Redesigning a minibinder against a Halomonas HTH domain protein

An arginine projects from a helix of the target, an HTH domain protein from Halomonas, with a second arginine one turn along and a largely nonpolar surface beside it. An 88-residue helical minibinder is modelled against this site. All structures and binding effects here come from computation, and none has been measured.

Target sequence: MSTASHTCDTDPSDPPPRRCPDLDVRDLEQRTRLMRIITRLIAISDLGSRDIARRAGLPMQKISDLLAGRLEQLTLDELRTLRRTIDPEFTAS

Starting binder: SRYRKIVEKIAADFAKKFLGTDDKVRKLAYFGQLIIRMDRELLKAGDDAEEVLRLFAESIEKYSSDPELASLFNYNLRDLRKLAAELQ

Backbone model:
């Protein structure tokens, strides 16, 4: 798996090499992490939900789904677009 | 507290879904939904965020006979406390 062992103390992680059978779990972790970041960025921004939706090219319902934590309603690509739209150092694409 | 009703509803709705399935992926999805909603409620509460977090902890405790739920919630508690403290 791309994420290397991070525990050097004890076996990482028991070393039996594993395939990636938990792809859905990893996807959920990525979505949750990204949605939490975006939620906090929205809270400190001057932008309203309508402005965010417009700039990201997403329907308003997607912003509502994000704020409600409905992980299944946004793709990772949509979440990445939202992060870039709201990130203060983001430049126009 | 003016937050108790909404906090108890959020916790109960979550617990119904989380405890209603044996599917680990679904449990994690429901827990992710809870955590994101808690972030939002803390942010909305501002100066009251520590009170809101305490109410969440109390409400989730009712369901913590499930060790997986207890473990997931406890794992995230430090980050939630940090957020609440920053909001004062």
């Amino acid at each position: 798996m791309s994420t290397a062992s991070h525990t050097c103390d004890t076996d990482p992680s028991d070393p039996p090499p594993r395939r990636c059978p938990d792809l859905d779990v990893r996807d959920l972790e990525q979505r949750t992490r990204l949605m939490r970041i975006i939620t906090r960025l929205i809270a400190i921004s001057d932008l309203g939900s309508r402005d965010i939706a417009r700039r990201a090219g997403l329907p308003m319902q997607k912003i509502s789904d994000l704020l409600a934590g409905r992980l299944e309603q946004l793709t990772l690509d949509e979440l990445r677009t939202l992060r870039r739209t709201i990130d203060p150092e983001f430049t126009a694409s | 507290s003016r937050y108790r009703k909404i906090v108890e509803k959020i916790a109960a709705d979550f617990a119904k879904k989380f405890l209603g399935t044996d599917d680990k992926v679904r449990k994690l999805a429901y827990f992710g939904q809870l955590i994101i909603r808690m972030d939002r409620e803390l942010l909305k509460a501002g100066d009251d965020a520590e009170e809101v977090l305490r109410l969440f902890a109390e409400s989730i405790e009712k369901y913590s006979s499930d060790p997986e739920l207890a473990s997931l919630f406890n794992y995230n508690l430090r980050d939630l406390r940090k957020l609440a403290a920053e909001l004062q």

The arginines are the target's Arg36 and Arg40, and they form salt bridges with binder Asp39 and Asp79. The binder's second helix supplies most of the interface, running from target Val25 and Leu28, past the arginines and the stretch from Leu67 to Gly69, to Ala43. Mutations are always in the binder, and each variant is compared with the parent sequence, the best design up to that point.

With V25E and G32H, both in the second helix, predicted binding is much weaker. Binder Glu25, like the valine before it, only grazes the target. His32 meets target Leu28 and hydrogen-bonds to Thr32, where glycine made little contact, but the binder shifts and its Gln33 loses a hydrogen bond to the backbone of target Ala68. The histidine may need more room than the site offers, although the new charge could also contribute.

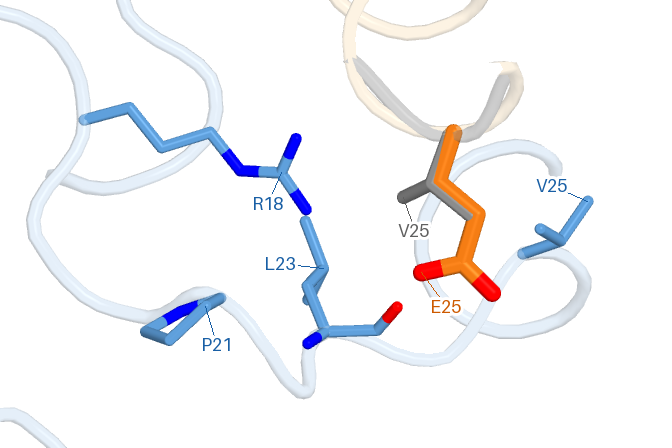
V25E near target Arg18, Pro21, Leu23 and Val25, with the old side chain in gray, the new one in orange and target residues in blue. In every panel, a dashed line is a polar contact in that particular model; the text goes by what most predictions agree on, which may be fewer bonds.

Combining V25I with A29L makes computed binding go up. Binder Ile25 rests against target Leu23, Asp24 and Val25, which is firmer contact than the valine made. Ala29 reached only target Leu28, whereas leucine extends to Leu71 and Glu72. Binder Ile36 also gains target Leu71, while Gln33 lets go of Ala68 and Gly69. Greater nonpolar burial plausibly outweighs that loss, and both mutations enter the parent sequence.

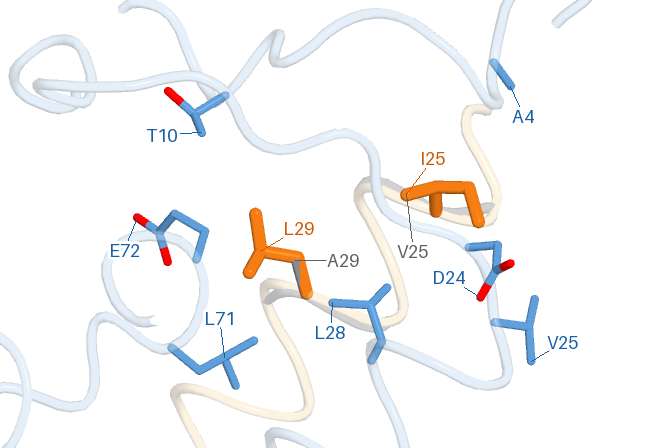
V25I and A29L with target Asp24, Val25, Leu28, Leu71 and Glu72.

The K17N and Q33N variant is a poorer predicted binder. Position 17, in the first helix, makes no lasting target contact with either side chain. Binder Gln33 hydrogen-bonds to target Glu72 in the current parent, while the shorter asparagine turns to the backbone of Gly69. That exchange may be unfavorable, and asparagine is also less suited to a helix.

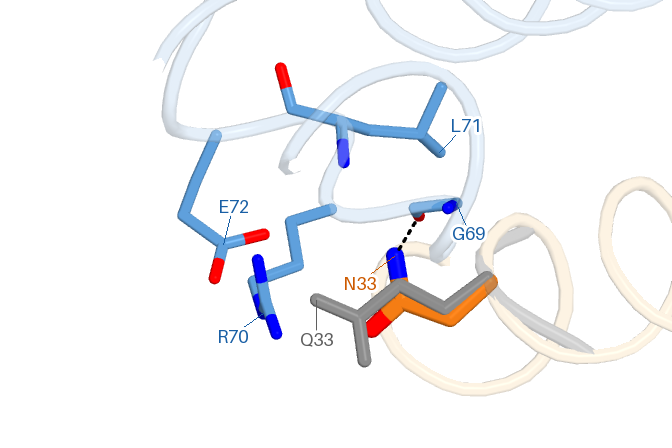
Q33N beside target Gly69, Arg70, Leu71 and Glu72.

Making I35A and L80A together is predicted to be harmful. Binder Ile35 lay against target Arg36, whereas alanine only brushes it and Thr32. Position 80, in the fourth helix, is marginal to the interface either way, and binder Asp79 loses its salt bridge to target Arg40. An arginine has a hydrocarbon stem beneath its charged tip, and leaving that stem uncovered may be part of the cost.

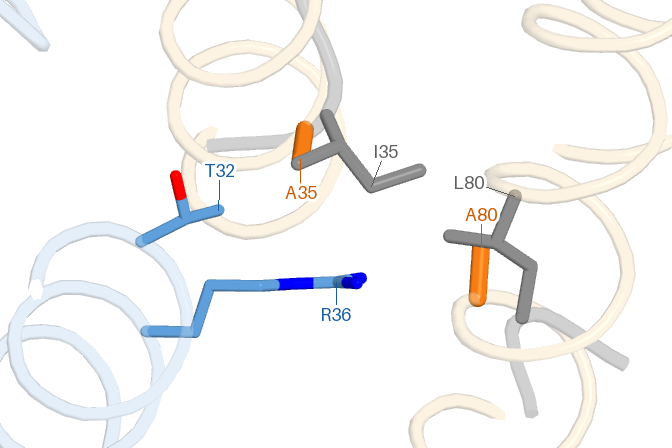
I35A and L80A with target Thr32 and Arg36.

For I25V with L28A, predicted binding is stronger. The restored binder Val25 keeps contact with target Leu23 and Asp24, though not Val25. Binder Leu28 touched target Val25, and the smaller alanine touches both Val25 and Leu28, while binder Ile36 slips off Gly69. Removing bulk may let this end of the helix sit more snugly. The pair is carried forward.

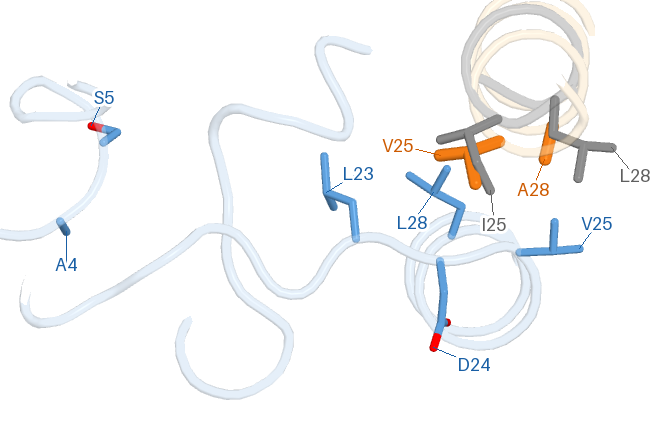
I25V and L28A with target Leu23, Asp24, Val25 and Leu28.

Introducing I35Q and I36D sends computed binding sharply down. The binder can no longer be placed reliably, so only the old contacts are informative. Its Ile35 covered target Arg36, and its Ile36 nestled among Thr32, Met35 and Leu71. Burying a carboxylate in such surroundings would be expensive, which makes the aspartate a likely culprit, though the glutamine may add to the damage.

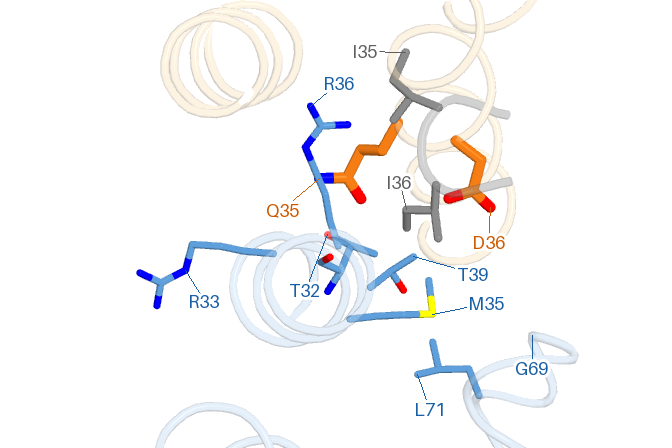
I36D and I35Q with target Thr32, Met35, Arg36, Gly69 and Leu71.

With I35L and R37L, predicted binding is improved. Binder Leu35 lies along target Arg36 as isoleucine did. Arg37 had no steady partner, but leucine in its place meets target Ala68. Binder Gln33 regains the Ala68 backbone hydrogen bond, and both it and Ile36 return to Gly69. Contacts of binder Ile36 with Thr32 and of Asn76 with Arg36 are lost. A closer fit around Ala68 and Gly69 may explain the gain, and both leucines join the parent sequence.

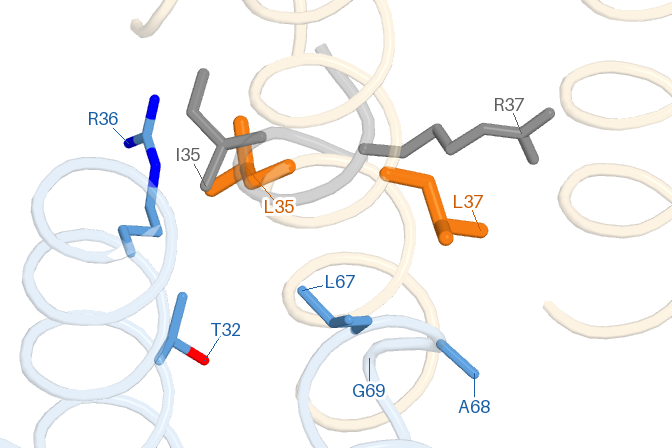
I35L and R37L with target Thr32, Arg36, Leu67, Ala68 and Gly69.

L29K plus Y75E is predicted to be harmless, with no clear benefit, so the parent stays. Binder Lys29 still touches target Leu28, perhaps through its hydrocarbon stem, but neither it nor Ile36 retains contact with Leu71. Position 75, in the fourth helix, stays off the target. Contact with Leu71 appears dispensable here.

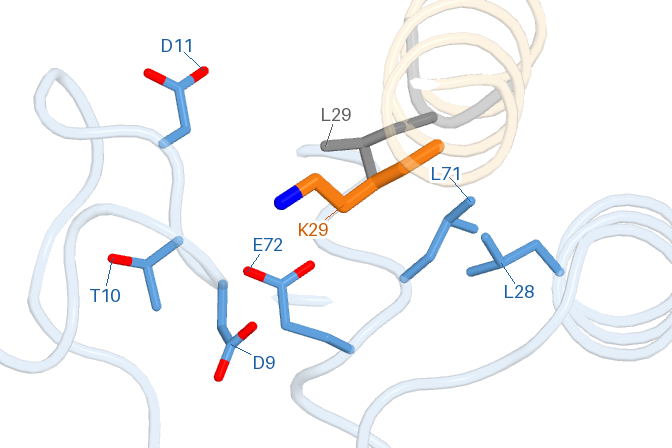
L29K near target Leu28, Leu71 and Glu72.

K24P and S59A leave predicted binding essentially unchanged and are not kept. Binder Lys24 leaned on target Val25, which proline merely skims, and position 59 in the third helix is outside the interface. Proline is often tolerated at the start of a helix, where position 24 sits.

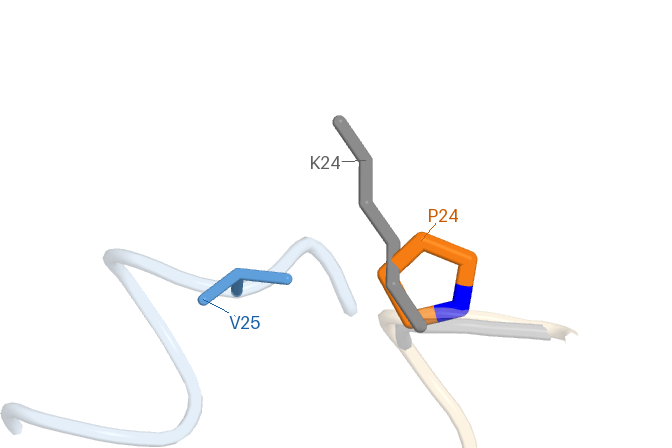
K24P beside target Val25.

Pairing Q33L with R40D gives a far poorer predicted binder. No dependable binding arrangement emerges. In the parent, binder Gln33 and Arg40 hydrogen-bond to the backbone of target Ala68 and Leu67, respectively. Leucine cannot make such a bond, and aspartate cannot donate one to a carbonyl oxygen. Either change could be responsible.

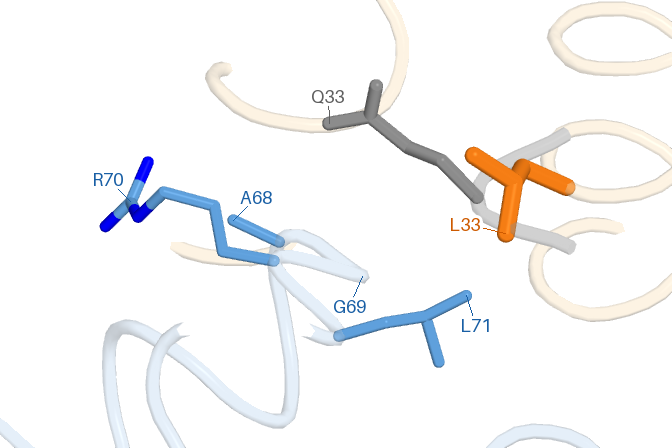
Q33L with target Ala68, Gly69, Arg70 and Leu71.

Computed binding holds about level with L29M and R40V, and the parent is retained. Binder Met29 keeps the leucine's contacts with target Leu28 and Leu71 and adds Glu72, while Ile36 loses Leu71. Binder Val40 still rests on target Leu67 without the arginine's hydrogen bond. Unless the methionine compensates, nonpolar contact seems sufficient at position 40.

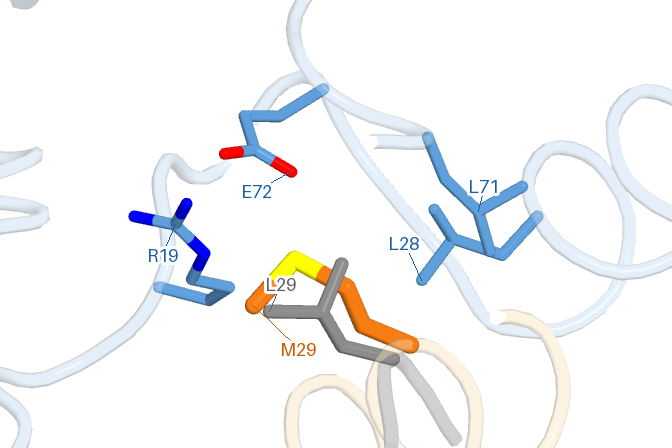
L29M with target Arg19, Leu28, Leu71 and Glu72.

R26Q with G32I is predicted to be very harmful. The binder's position becomes uncertain. Its Arg26 had no persistent target contact, while its Gly32 sat lightly against target Thr32 and Leu71. Together with the earlier histidine, this suggests that position 32 has little room for a side chain, although neither substitution is tested alone.

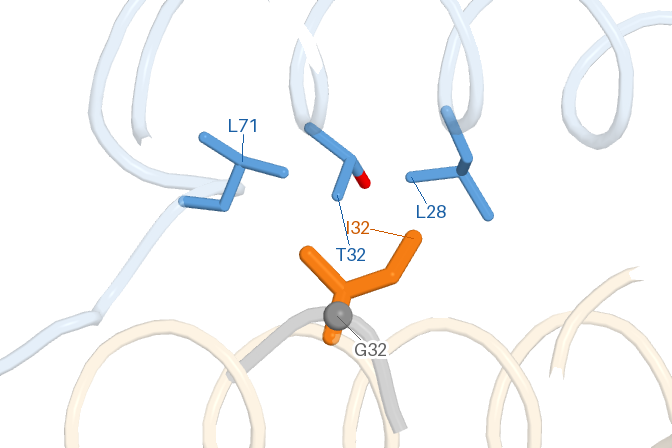
G32I facing target Leu28, Thr32 and Leu71.

When R40D is combined with L83K, predicted binding is greatly reduced. Again, no trustworthy complex results. Binder Arg40 had engaged target Leu67, and Leu83, in the fourth helix, had covered target Arg40. Lysine would put a positive charge beside that arginine. Since valine was tolerated at binder position 40 and both aspartate variants fare badly, a negative charge there may matter more than the missing arginine.

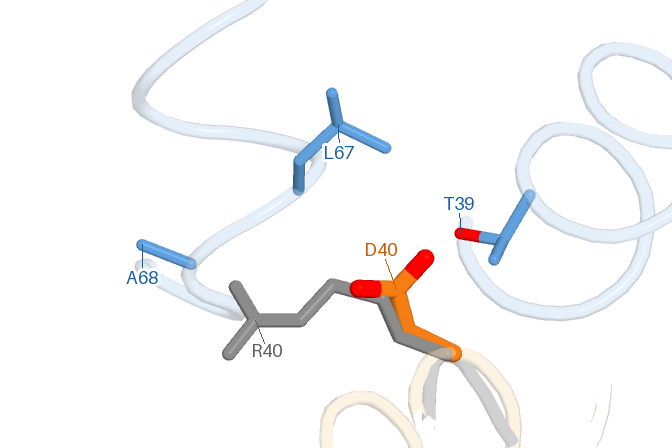
R40D near target Thr39, Leu67 and Ala68.

For L35Q and L83R, predicted binding is weaker. Binder Gln35 keeps the leucine's contact with target Arg36 and adds a hydrogen bond to it. Arg83, however, leaves target Arg40 and brings its positive charge close to Arg36, and binder Asp39 and Asp79 both lose their salt bridges to Arg40. Repulsion and disturbed charge pairing may outweigh the new bond.

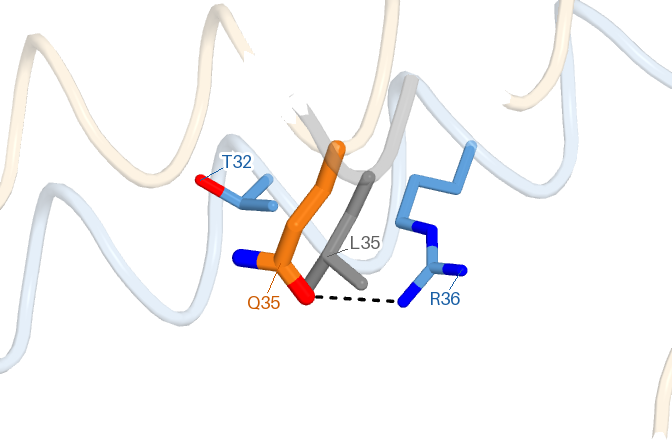
L35Q with target Thr32 and Arg36.

The D79P and L83Y variant is about as good a predicted binder as the parent, which remains in place. Proline gives up binder Asp79's salt bridges to target Arg36 and Arg40, while Tyr83 covers Arg40 as leucine did. Binder Leu35 gains target Thr32, but Ile36 loses Leu71, and Leu43 loses Thr39 and Arg40. These contacts do not readily explain the tolerance. Asp39 may provide enough charge pairing, or the tyrosine may compensate.

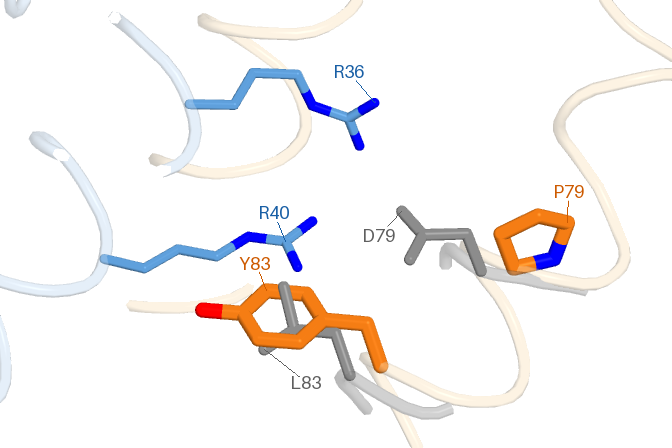
D79P and L83Y with target Arg36 and Arg40.

Computed binding goes down steeply with L35W and L83I. Binder Trp35 touches target Thr32 as well as Arg36, and Ile83 preserves the leucine's contact with Arg40. Binder Ile36 trades target Leu71 for Arg36, and Asp79 parts from Arg40. Comparable losses were tolerated before, so they hardly account for the drop. The large ring may strain the fit, or isoleucine may suit the fourth helix less well.

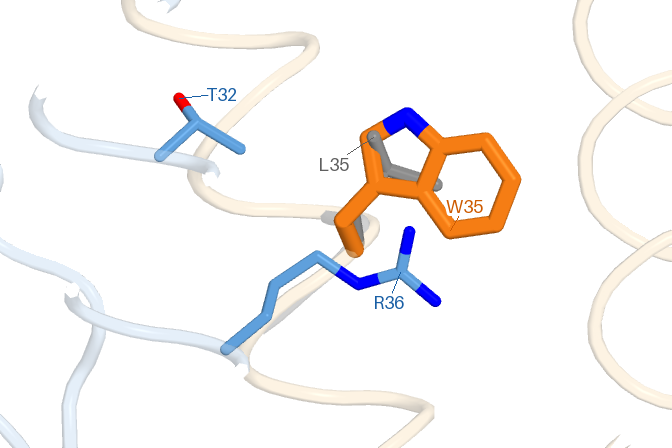
L35W against target Thr32 and Arg36.

D23N together with Q33D makes predicted binding far weaker. The modelled placement is unreliable. Binder Asp23 sits in a loop with no regular target contact, whereas Gln33 bonded to the backbone of target Ala68 and touched Gly69. Aspartate is shorter and would present a negative charge to backbone carbonyls, making it the more plausible cause.

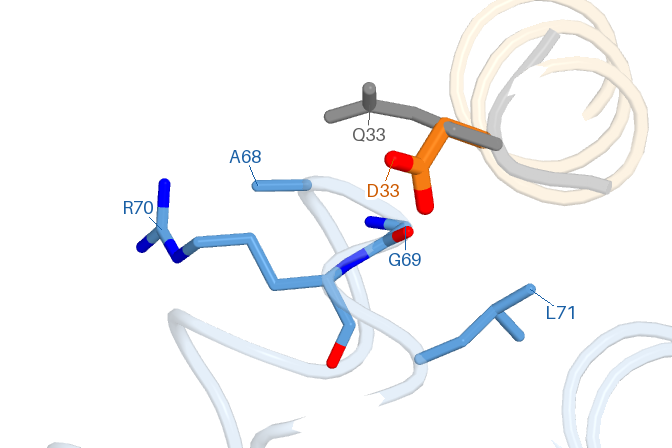
Q33D near target Ala68, Gly69, Arg70 and Leu71.

With L35Q and L43Q, predicted binding is reduced. Binder position 35 moves from target Arg36 to Thr32. Leu43 spanned target Thr39, Arg40 and Ala43, but glutamine keeps only Ala43. Binder Glu86 picks up a salt bridge to target Arg40 as Asp39 and Asp79 lose theirs, and Leu29 leaves Leu71. Nonpolar cover around the arginines may both bury surface and hold their charged tips in place.

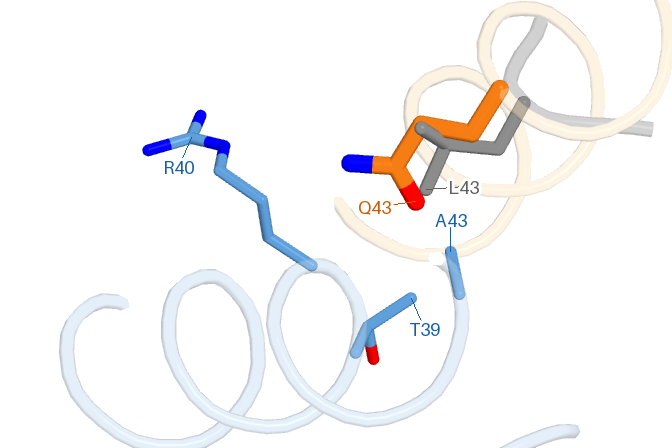
L43Q with target Thr39, Arg40 and Ala43.

The best design is therefore the parent established by I35L and R37L. It differs from the start by L28A, A29L, I35L and R37L, with position 25 back at valine. Its predicted binding is much stronger than that of the starting binder, and its interface is modelled with confidence.

Final binder: SRYRKIVEKIAADFAKKFLGTDDKVRKALYFGQLLILMDRELLKAGDDAEEVLRLFAESIEKYSSDPELASLFNYNLRDLRKLAAELQ

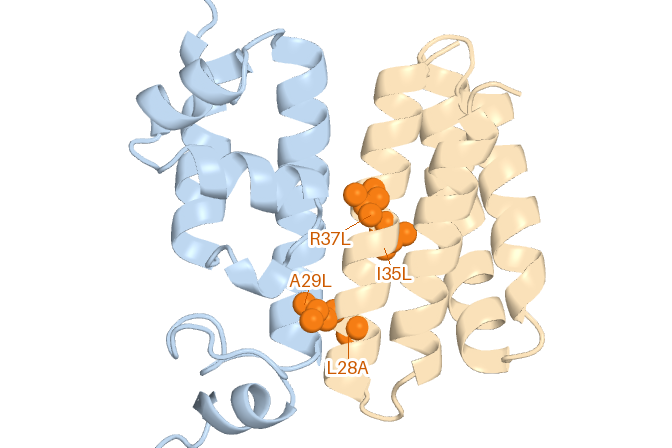
The final complex, with the target in pale blue, the binder in pale orange and the side chains that differ from the start as orange spheres.

Because the mutations come in pairs, preferences at single positions remain inferences. The predictions favor a close-fitting, mostly nonpolar second helix on the binder: valine at 25, a small alanine at 28, a longer side chain such as leucine or methionine at 29, and glycine at 32. Binder Ile36 sits against target Met35, Gly69 and Leu71, with Leu37 on Ala68. Glutamine is favored at 33 over asparagine, aspartate or leucine, while arginine or valine can serve at 40.

Around target Arg36 and Arg40, the predictions favor leucines at binder positions 35 and 43, and leucine or tyrosine at 83. Binder Asp39 supplies the opposite charge, though it is never mutated, and Asp79 appears replaceable. The predictions argue against bulk at 32, aspartate at 33, 36 or 40, a positive charge at 83, glutamine at 43, and side chains at 35 that are very small, polar or as large as tryptophan.